# Mutating a minibinder against a phage integrase domain

The target was the N-terminal SAM-like domain of a phage integrase from bacteria.

Target sequence: MTPASDANFKHNYQTHLKHLRLKGLQPKTIDAYARAIRRVGAYFDYRIDDLSDAQLTDYFTSVLNEQSWSTIKQDLYGLKFYYTHVLRKPWTNTNLIKLRIPTHRDRSFQTIVTSHSDAS

Starting minibinder sequence: GIKEKILNLLKSFLENVEAKSDDDLVDKVEDKIYDIMDKYRLSDEAIELGHLALNGTDRVADKYKGKVSVDEFTKKILAQIKKEINQ

All structures and changes in binding were computed, not measured.

## Mutant 1: aspartate 38 to phenylalanine

Binding was modelled for aspartate 38 to phenylalanine, which hurt it greatly. In the binder's second helix, Asp38 had hydrogen-bonded to target Tyr77. Phenylalanine has no polar group to offer in its place, but the mutant could not be placed reliably on the target, so the cause remained uncertain. The starting design stayed as the baseline.

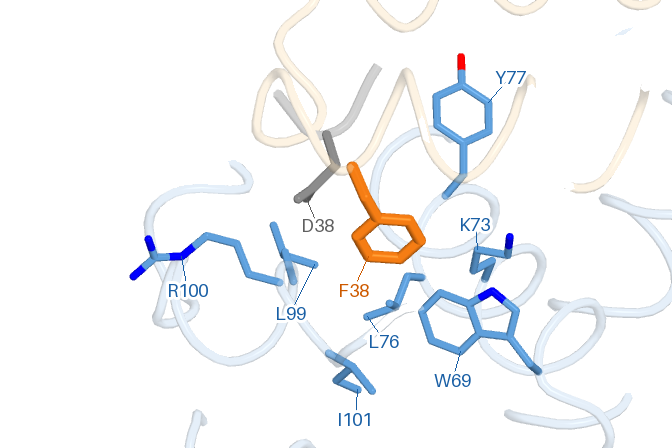
Aspartate 38 to phenylalanine, with the old side chain in gray, the new one in orange and target residues, including Leu76, Tyr77 and Ile101, in blue. Throughout, dashed lines are the polar contacts of just the one model drawn; the description keeps to bonds found in a majority of the models.

## Mutant 2: aspartate 58 to arginine

The aspartate 58 to arginine mutant was predicted to be strongly affinity-lowering and was discarded. Asp58, in the binder's third helix, had rested against target Gln26 and Lys28. No trustworthy arrangement of the new complex emerged, although repulsion between arginine and Lys28 was a plausible cause.

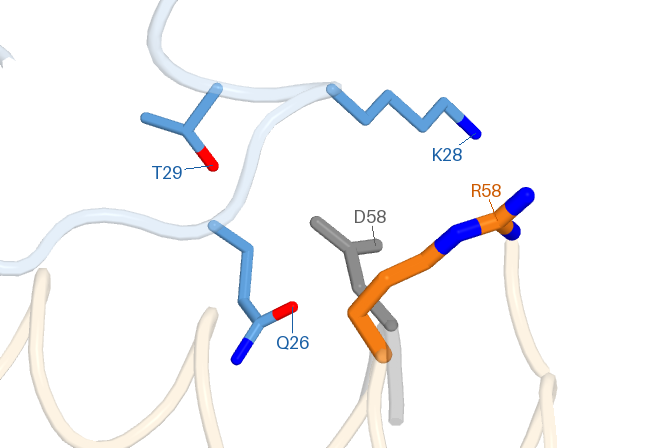
Aspartate 58 to arginine, with target Gln26, Lys28 and Thr29.

## Mutant 3: glutamate 48 to threonine

By the model's reckoning, the glutamate 48 to threonine mutant was a weaker binder than the baseline, and it was dropped. Glu48, in the binder's third helix, had formed a salt bridge with target Lys23. The mutant's placement was uncertain, but a short, neutral threonine presumably could not replace that charge pair.

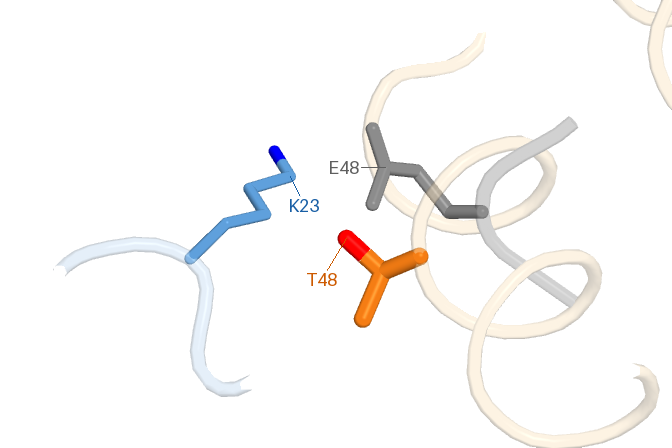
Glutamate 48 to threonine, with target Lys23.

## Mutant 4: aspartate 38 to phenylalanine and arginine 41 to aspartate

When the binder took on both aspartate 38 to phenylalanine and arginine 41 to aspartate, its predicted engagement with the target was enhanced. Phe38 kept a backbone hydrogen bond to target Tyr77 and settled against the hydrophobic target residues Leu76, Leu99 and Ile101. In the binder's adjoining loop, Arg41 had touched target Ile97 and hydrogen-bonded to its backbone, but had also lain near the like charge of target Arg100. Asp41 made no persistent contact.

Since Phe38 alone had fared badly, the change at position 41 made the difference in this background, perhaps by relieving charge repulsion. Asp41 was not tested without Phe38. The double mutant became the baseline.

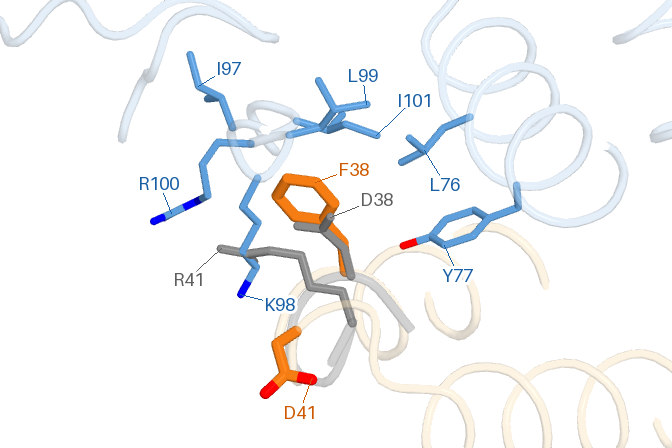
Aspartate 38 to phenylalanine and arginine 41 to aspartate, with target Leu76, Tyr77 and Ile97 through Ile101.

## Mutant 5: glutamate 30 to lysine and glutamate 48 to valine

In the prediction, glutamate 30 to lysine together with glutamate 48 to valine seemed to hurt binding severely. Binder Glu30, in the second helix, had formed a salt bridge with target Lys28, as Glu48 had with target Lys23. Removing both acids and adding a positive charge probably suited these lysines poorly. With no dependable structure, the blame could not be divided, and neither mutation was kept.

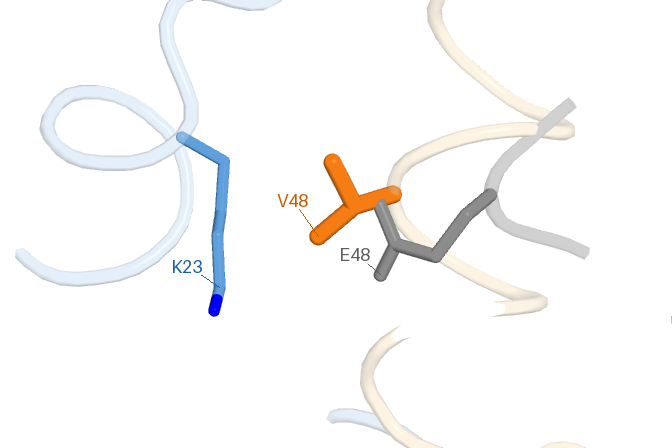
Glutamate 48 to valine, with target Lys23.

## Mutant 6: alanine 79 to glutamate

Binding was computed for alanine 79 to glutamate, which neither helped nor hurt appreciably. This position in the binder's fourth helix had no lasting contact with the target before or after, so the added charge apparently had no partner. The baseline was unchanged.

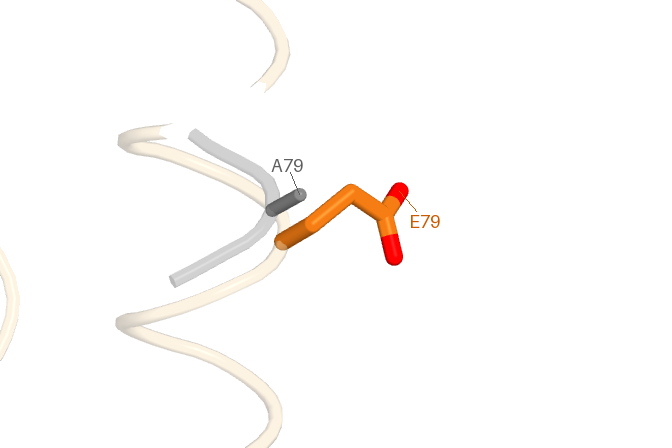
Alanine 79 to glutamate, with no target residue near enough to draw.

## Mutant 7: aspartate 58 to tyrosine

The model classed aspartate 58 to tyrosine as affinity-enhancing. Like the aspartate, Tyr58 lay against target Gln26 and Lys28. Its ring may have offered them a broader surface without the positive charge of arginine. The gain came even though binder Glu30 lost its packing and salt bridge with target Lys28, and binder Phe38 lost touch with target Ile101. Tyr58 joined the baseline.

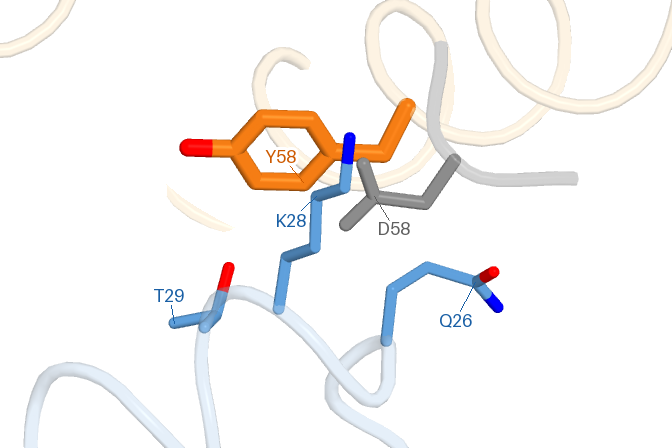
Aspartate 58 to tyrosine, with target Gln26, Lys28 and Thr29.

## Mutant 8: leucine 42 to histidine

As modelled, the leucine 42 to histidine mutant was a stronger binder than the baseline. Neither residue at this loop position touched the target consistently. However, binder Phe38 regained its contact with target Ile101, and binder Asp41 gained a hydrogen bond to target Tyr77. The benefit was therefore probably indirect, arising from how the loop positioned nearby residues. His42 was carried forward.

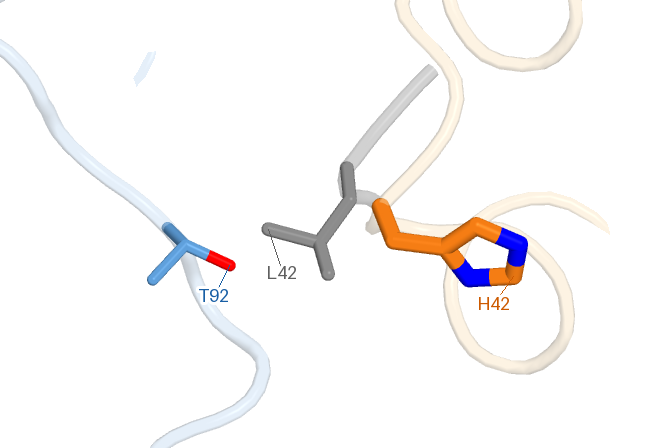
Leucine 42 to histidine, with target Thr92.

## Mutant 9: asparagine 55 to aspartate

With asparagine 55 changed to aspartate, engagement with the target was expected to be greatly impaired. Asn55, in the binder's third helix, had hydrogen-bonded to the backbone of target Gly24 and Gln26 and packed against Leu25 and Gln26. Asp55 kept only the Gln26 interactions. An amide can donate hydrogen bonds whereas a carboxylate cannot, which probably explained the loss at Gly24. Binder Asp41 also traded its salt bridge with target Lys80 for a backbone hydrogen bond. The mutation was rejected.

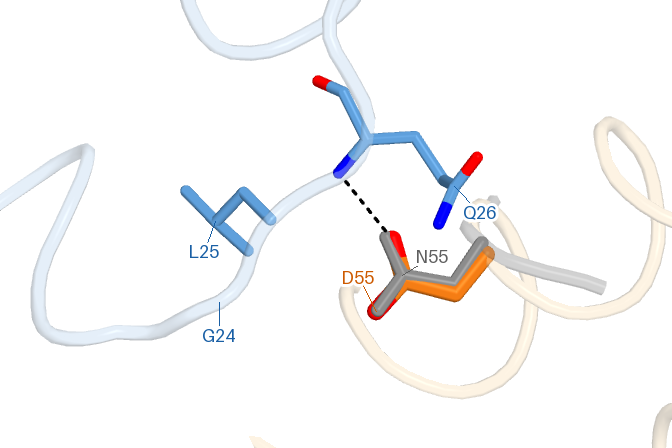
Asparagine 55 to aspartate, with target Gly24, Leu25 and Gln26.

## Mutant 10: aspartate 41 to glutamine

Aspartate 41 to glutamine appeared to do great harm to predicted binding. In the current baseline, Asp41 packed against target Tyr77, Lys80 and Thr94, with a hydrogen bond to Tyr77 and a salt bridge to Lys80. Gln41 only grazed target Lys80, Trp91 and Ile97. This suggested that a negative charge near Lys80 mattered, and Asp41 stayed.

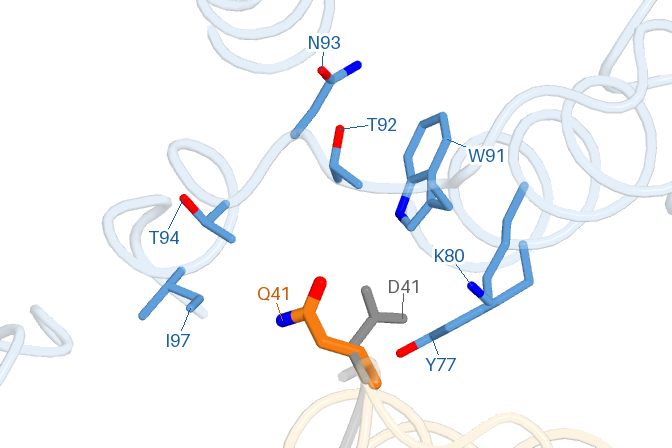
Aspartate 41 to glutamine, with target residues including Tyr77, Lys80, Trp91, Thr94 and Ile97.

## Mutant 11: serine 12 to glutamate

Binding was predicted for serine 12 to glutamate, which made little difference either way. Neither side chain engaged the target from this site in the binder's first helix, consistent with the neutral result. The mutation was not retained.

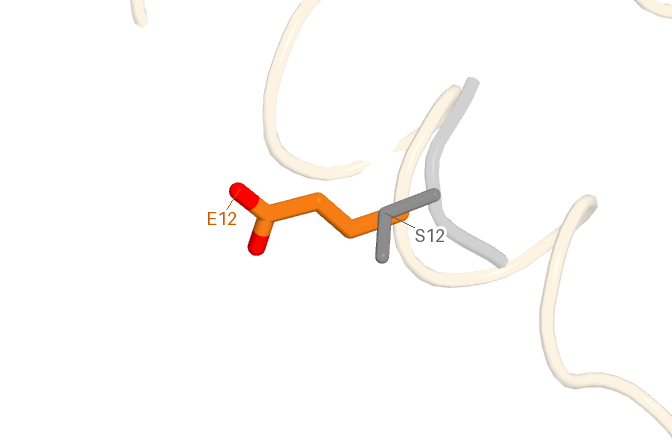
Serine 12 to glutamate, with no target residue close enough to show.

## Mutant 12: aspartate 41 to glutamine and isoleucine 47 to aspartate

The mutant combining aspartate 41 to glutamine with isoleucine 47 to aspartate was predicted to be roughly affinity-preserving. Gln41 again gave up the contacts of Asp41, merely brushing target Lys80 and Asn95. In the binder's third helix, Ile47 had packed against target Tyr77 and Lys80, whereas Asp47 formed a salt bridge with Lys80. Binder Tyr34 also gained a hydrogen bond to target Tyr33.

Comparison with mutant 10 showed that Asp47 offset the cost of Gln41, probably by supplying Lys80 with an acid from another direction. With no net gain, the baseline stood.

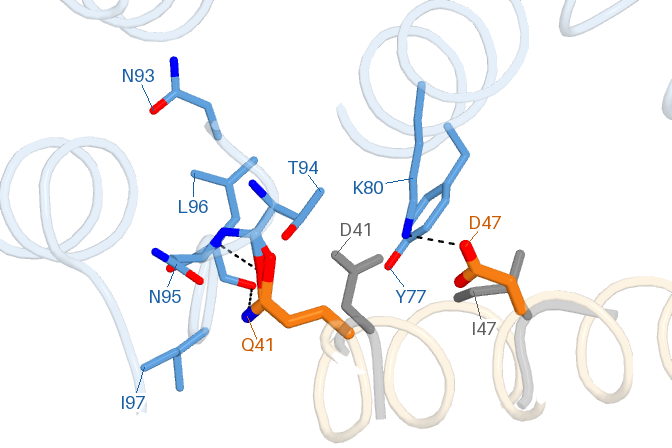
Aspartate 41 to glutamine and isoleucine 47 to aspartate, with target residues including Tyr77, Lys80 and Asn95.

## Mutant 13: aspartate 35 to glutamine

By the model's estimate, the aspartate 35 to glutamine mutant was about as good a binder as the baseline. This second-helix position exchanged a salt bridge with target Lys73 for contact with target Thr103, and binder Asp41 gained a backbone hydrogen bond to target Lys80. The lost bridge may have been dispensable because binder Asp31 also paired with Lys73. The mutation was not adopted.

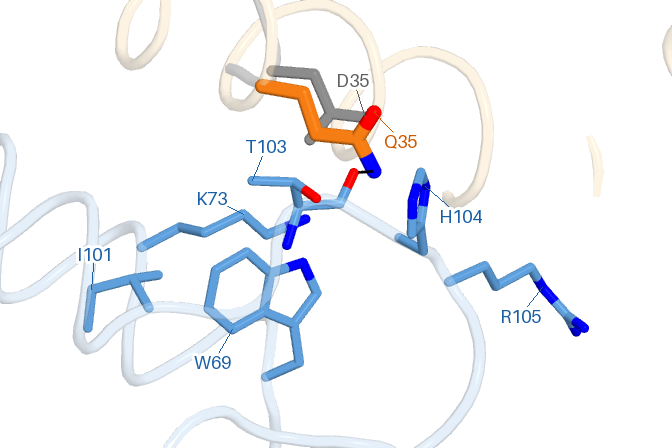
Aspartate 35 to glutamine, with target residues including Trp69, Lys73 and Thr103.

## Mutant 14: aspartate 41 to proline

When the binder took on aspartate 41 to proline, its modelled engagement with the target was impaired. Pro41 held none of the aspartate's contacts with target Tyr77, Lys80 and Thr94, again consistent with a need for an acid nearby. The contacts did not explain why proline cost less than glutamine had. The baseline kept Asp41.

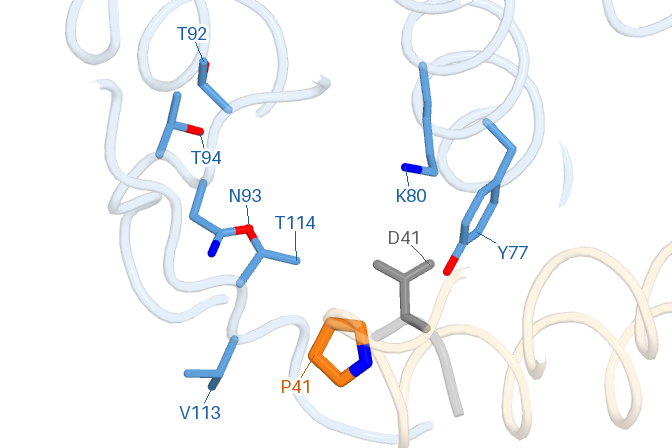
Aspartate 41 to proline, with target residues including Tyr77, Lys80 and Thr94.

## Mutant 15: asparagine 55 to methionine

Asparagine 55 to methionine seemed, in the computation, to hurt binding badly, and it was discarded. The model could not settle on how this mutant sat against the target. Methionine lacks the amide with which Asn55 had bonded to the backbone of target Gly24 and Gln26, so this result, like that for aspartate, pointed to a specific hydrogen-bonding requirement.

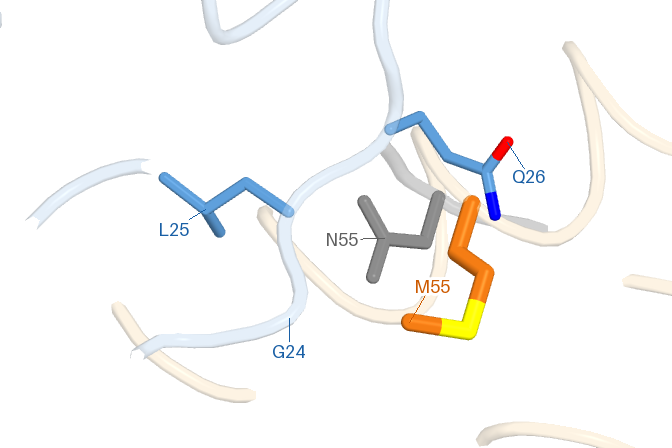
Asparagine 55 to methionine, with target Gly24, Leu25 and Gln26.

## Mutant 16: aspartate 31 to proline

Binding was modelled for aspartate 31 to proline, which left it about the same. Asp31, in the binder's second helix, had formed a salt bridge with target Lys73, while Pro31 scarcely reached target Ser70. Binder Phe38 also lost contact with target Ile101, and binder Asp41 lost its hydrogen bond to target Tyr77 and its salt bridge to Lys80. These losses, and proline's tendency to disrupt helices, left the neutral outcome unexplained. The baseline was retained.

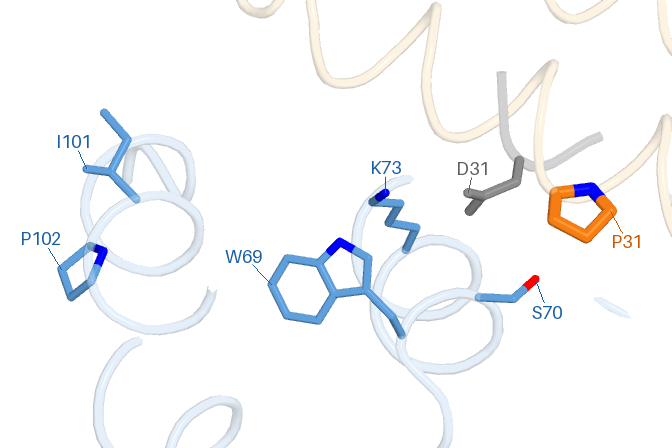
Aspartate 31 to proline, with target residues including Ser70, Lys73 and Ile101.

## Mutant 17: isoleucine 47 to leucine and arginine 59 to glutamate

The pairing of isoleucine 47 to leucine with arginine 59 to glutamate was computed to be strongly affinity-lowering. Leu47 packed against target Tyr77 and Lys80 as isoleucine had. Arg59, in the binder's third helix, had leaned on target Gln26, which Glu59 hardly touched. The visible loss was thus at position 59, but neither mutation was tested alone, and leucine's different shape could also have contributed. Neither was kept.

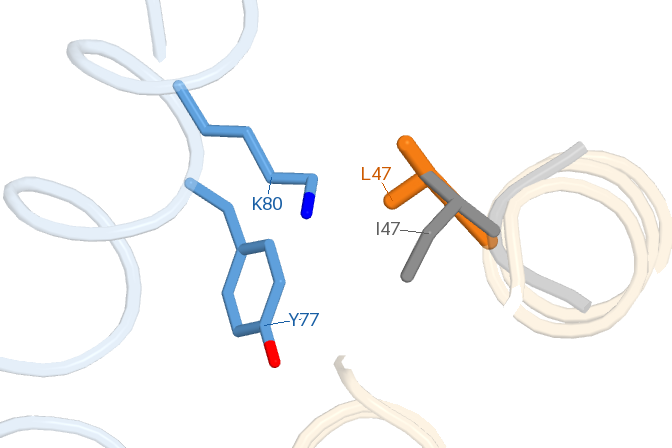
Isoleucine 47 to leucine, with target Tyr77 and Lys80.

## The final design

The best design was mutant 8, which carried aspartate 38 to phenylalanine, arginine 41 to aspartate, leucine 42 to histidine and aspartate 58 to tyrosine. It was predicted to bind far better than the starting design, and its interface was modelled with confidence.

Final sequence: GIKEKILNLLKSFLENVEAKSDDDLVDKVEDKIYDIMFKYDHSDEAIELGHLALNGTYRVADKYKGKVSVDEFTKKILAQIKKEINQ

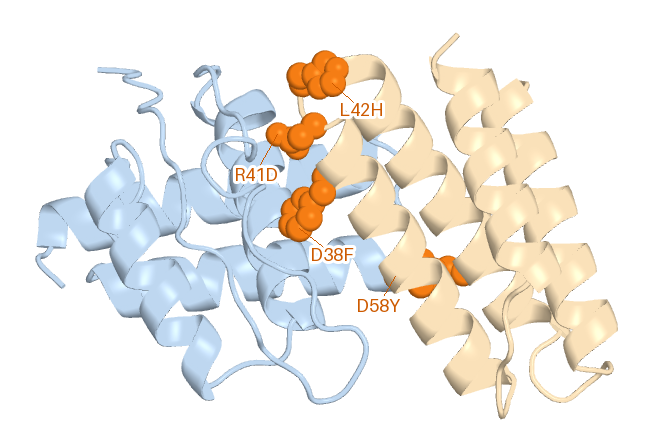
The final complex, with the target in pale blue, the binder in pale orange and the side chains that differ from the start as orange spheres.

## What the predictions favored

The predictions favored acids facing the target's lysines. The clearest cases were binder Glu48 opposite Lys23 and binder Asp41 near Lys80, where an aspartate at position 47 could stand in. Binder Glu30 paired with target Lys28, and binder Asp31 and Asp35 with target Lys73, although either of those aspartates could be replaced singly at little cost.

They also favored aromatic side chains at two binder positions: Tyr58 against target Gln26 and Lys28, and Phe38 against target Leu76, Tyr77, Ile97 and Ile101, the latter only once Arg41 had been replaced. Binder Tyr34, Met37 and Ile47 completed the packing around target Tyr77, and binder His51 met target Leu25 and Tyr33, though none of these was mutated alone. Position 55 did best with asparagine's amide facing the target backbone at Gly24 and Gln26, and histidine at 42 appeared to help indirectly.

The changes to avoid, by these predictions, were placing a positive charge at binder position 58, removing the acids near target Lys23 or Lys80 without a substitute, replacing binder Asn55, and combining Leu47 with Glu59. Adding acids away from the interface, at binder positions 12 and 79, brought no predicted benefit.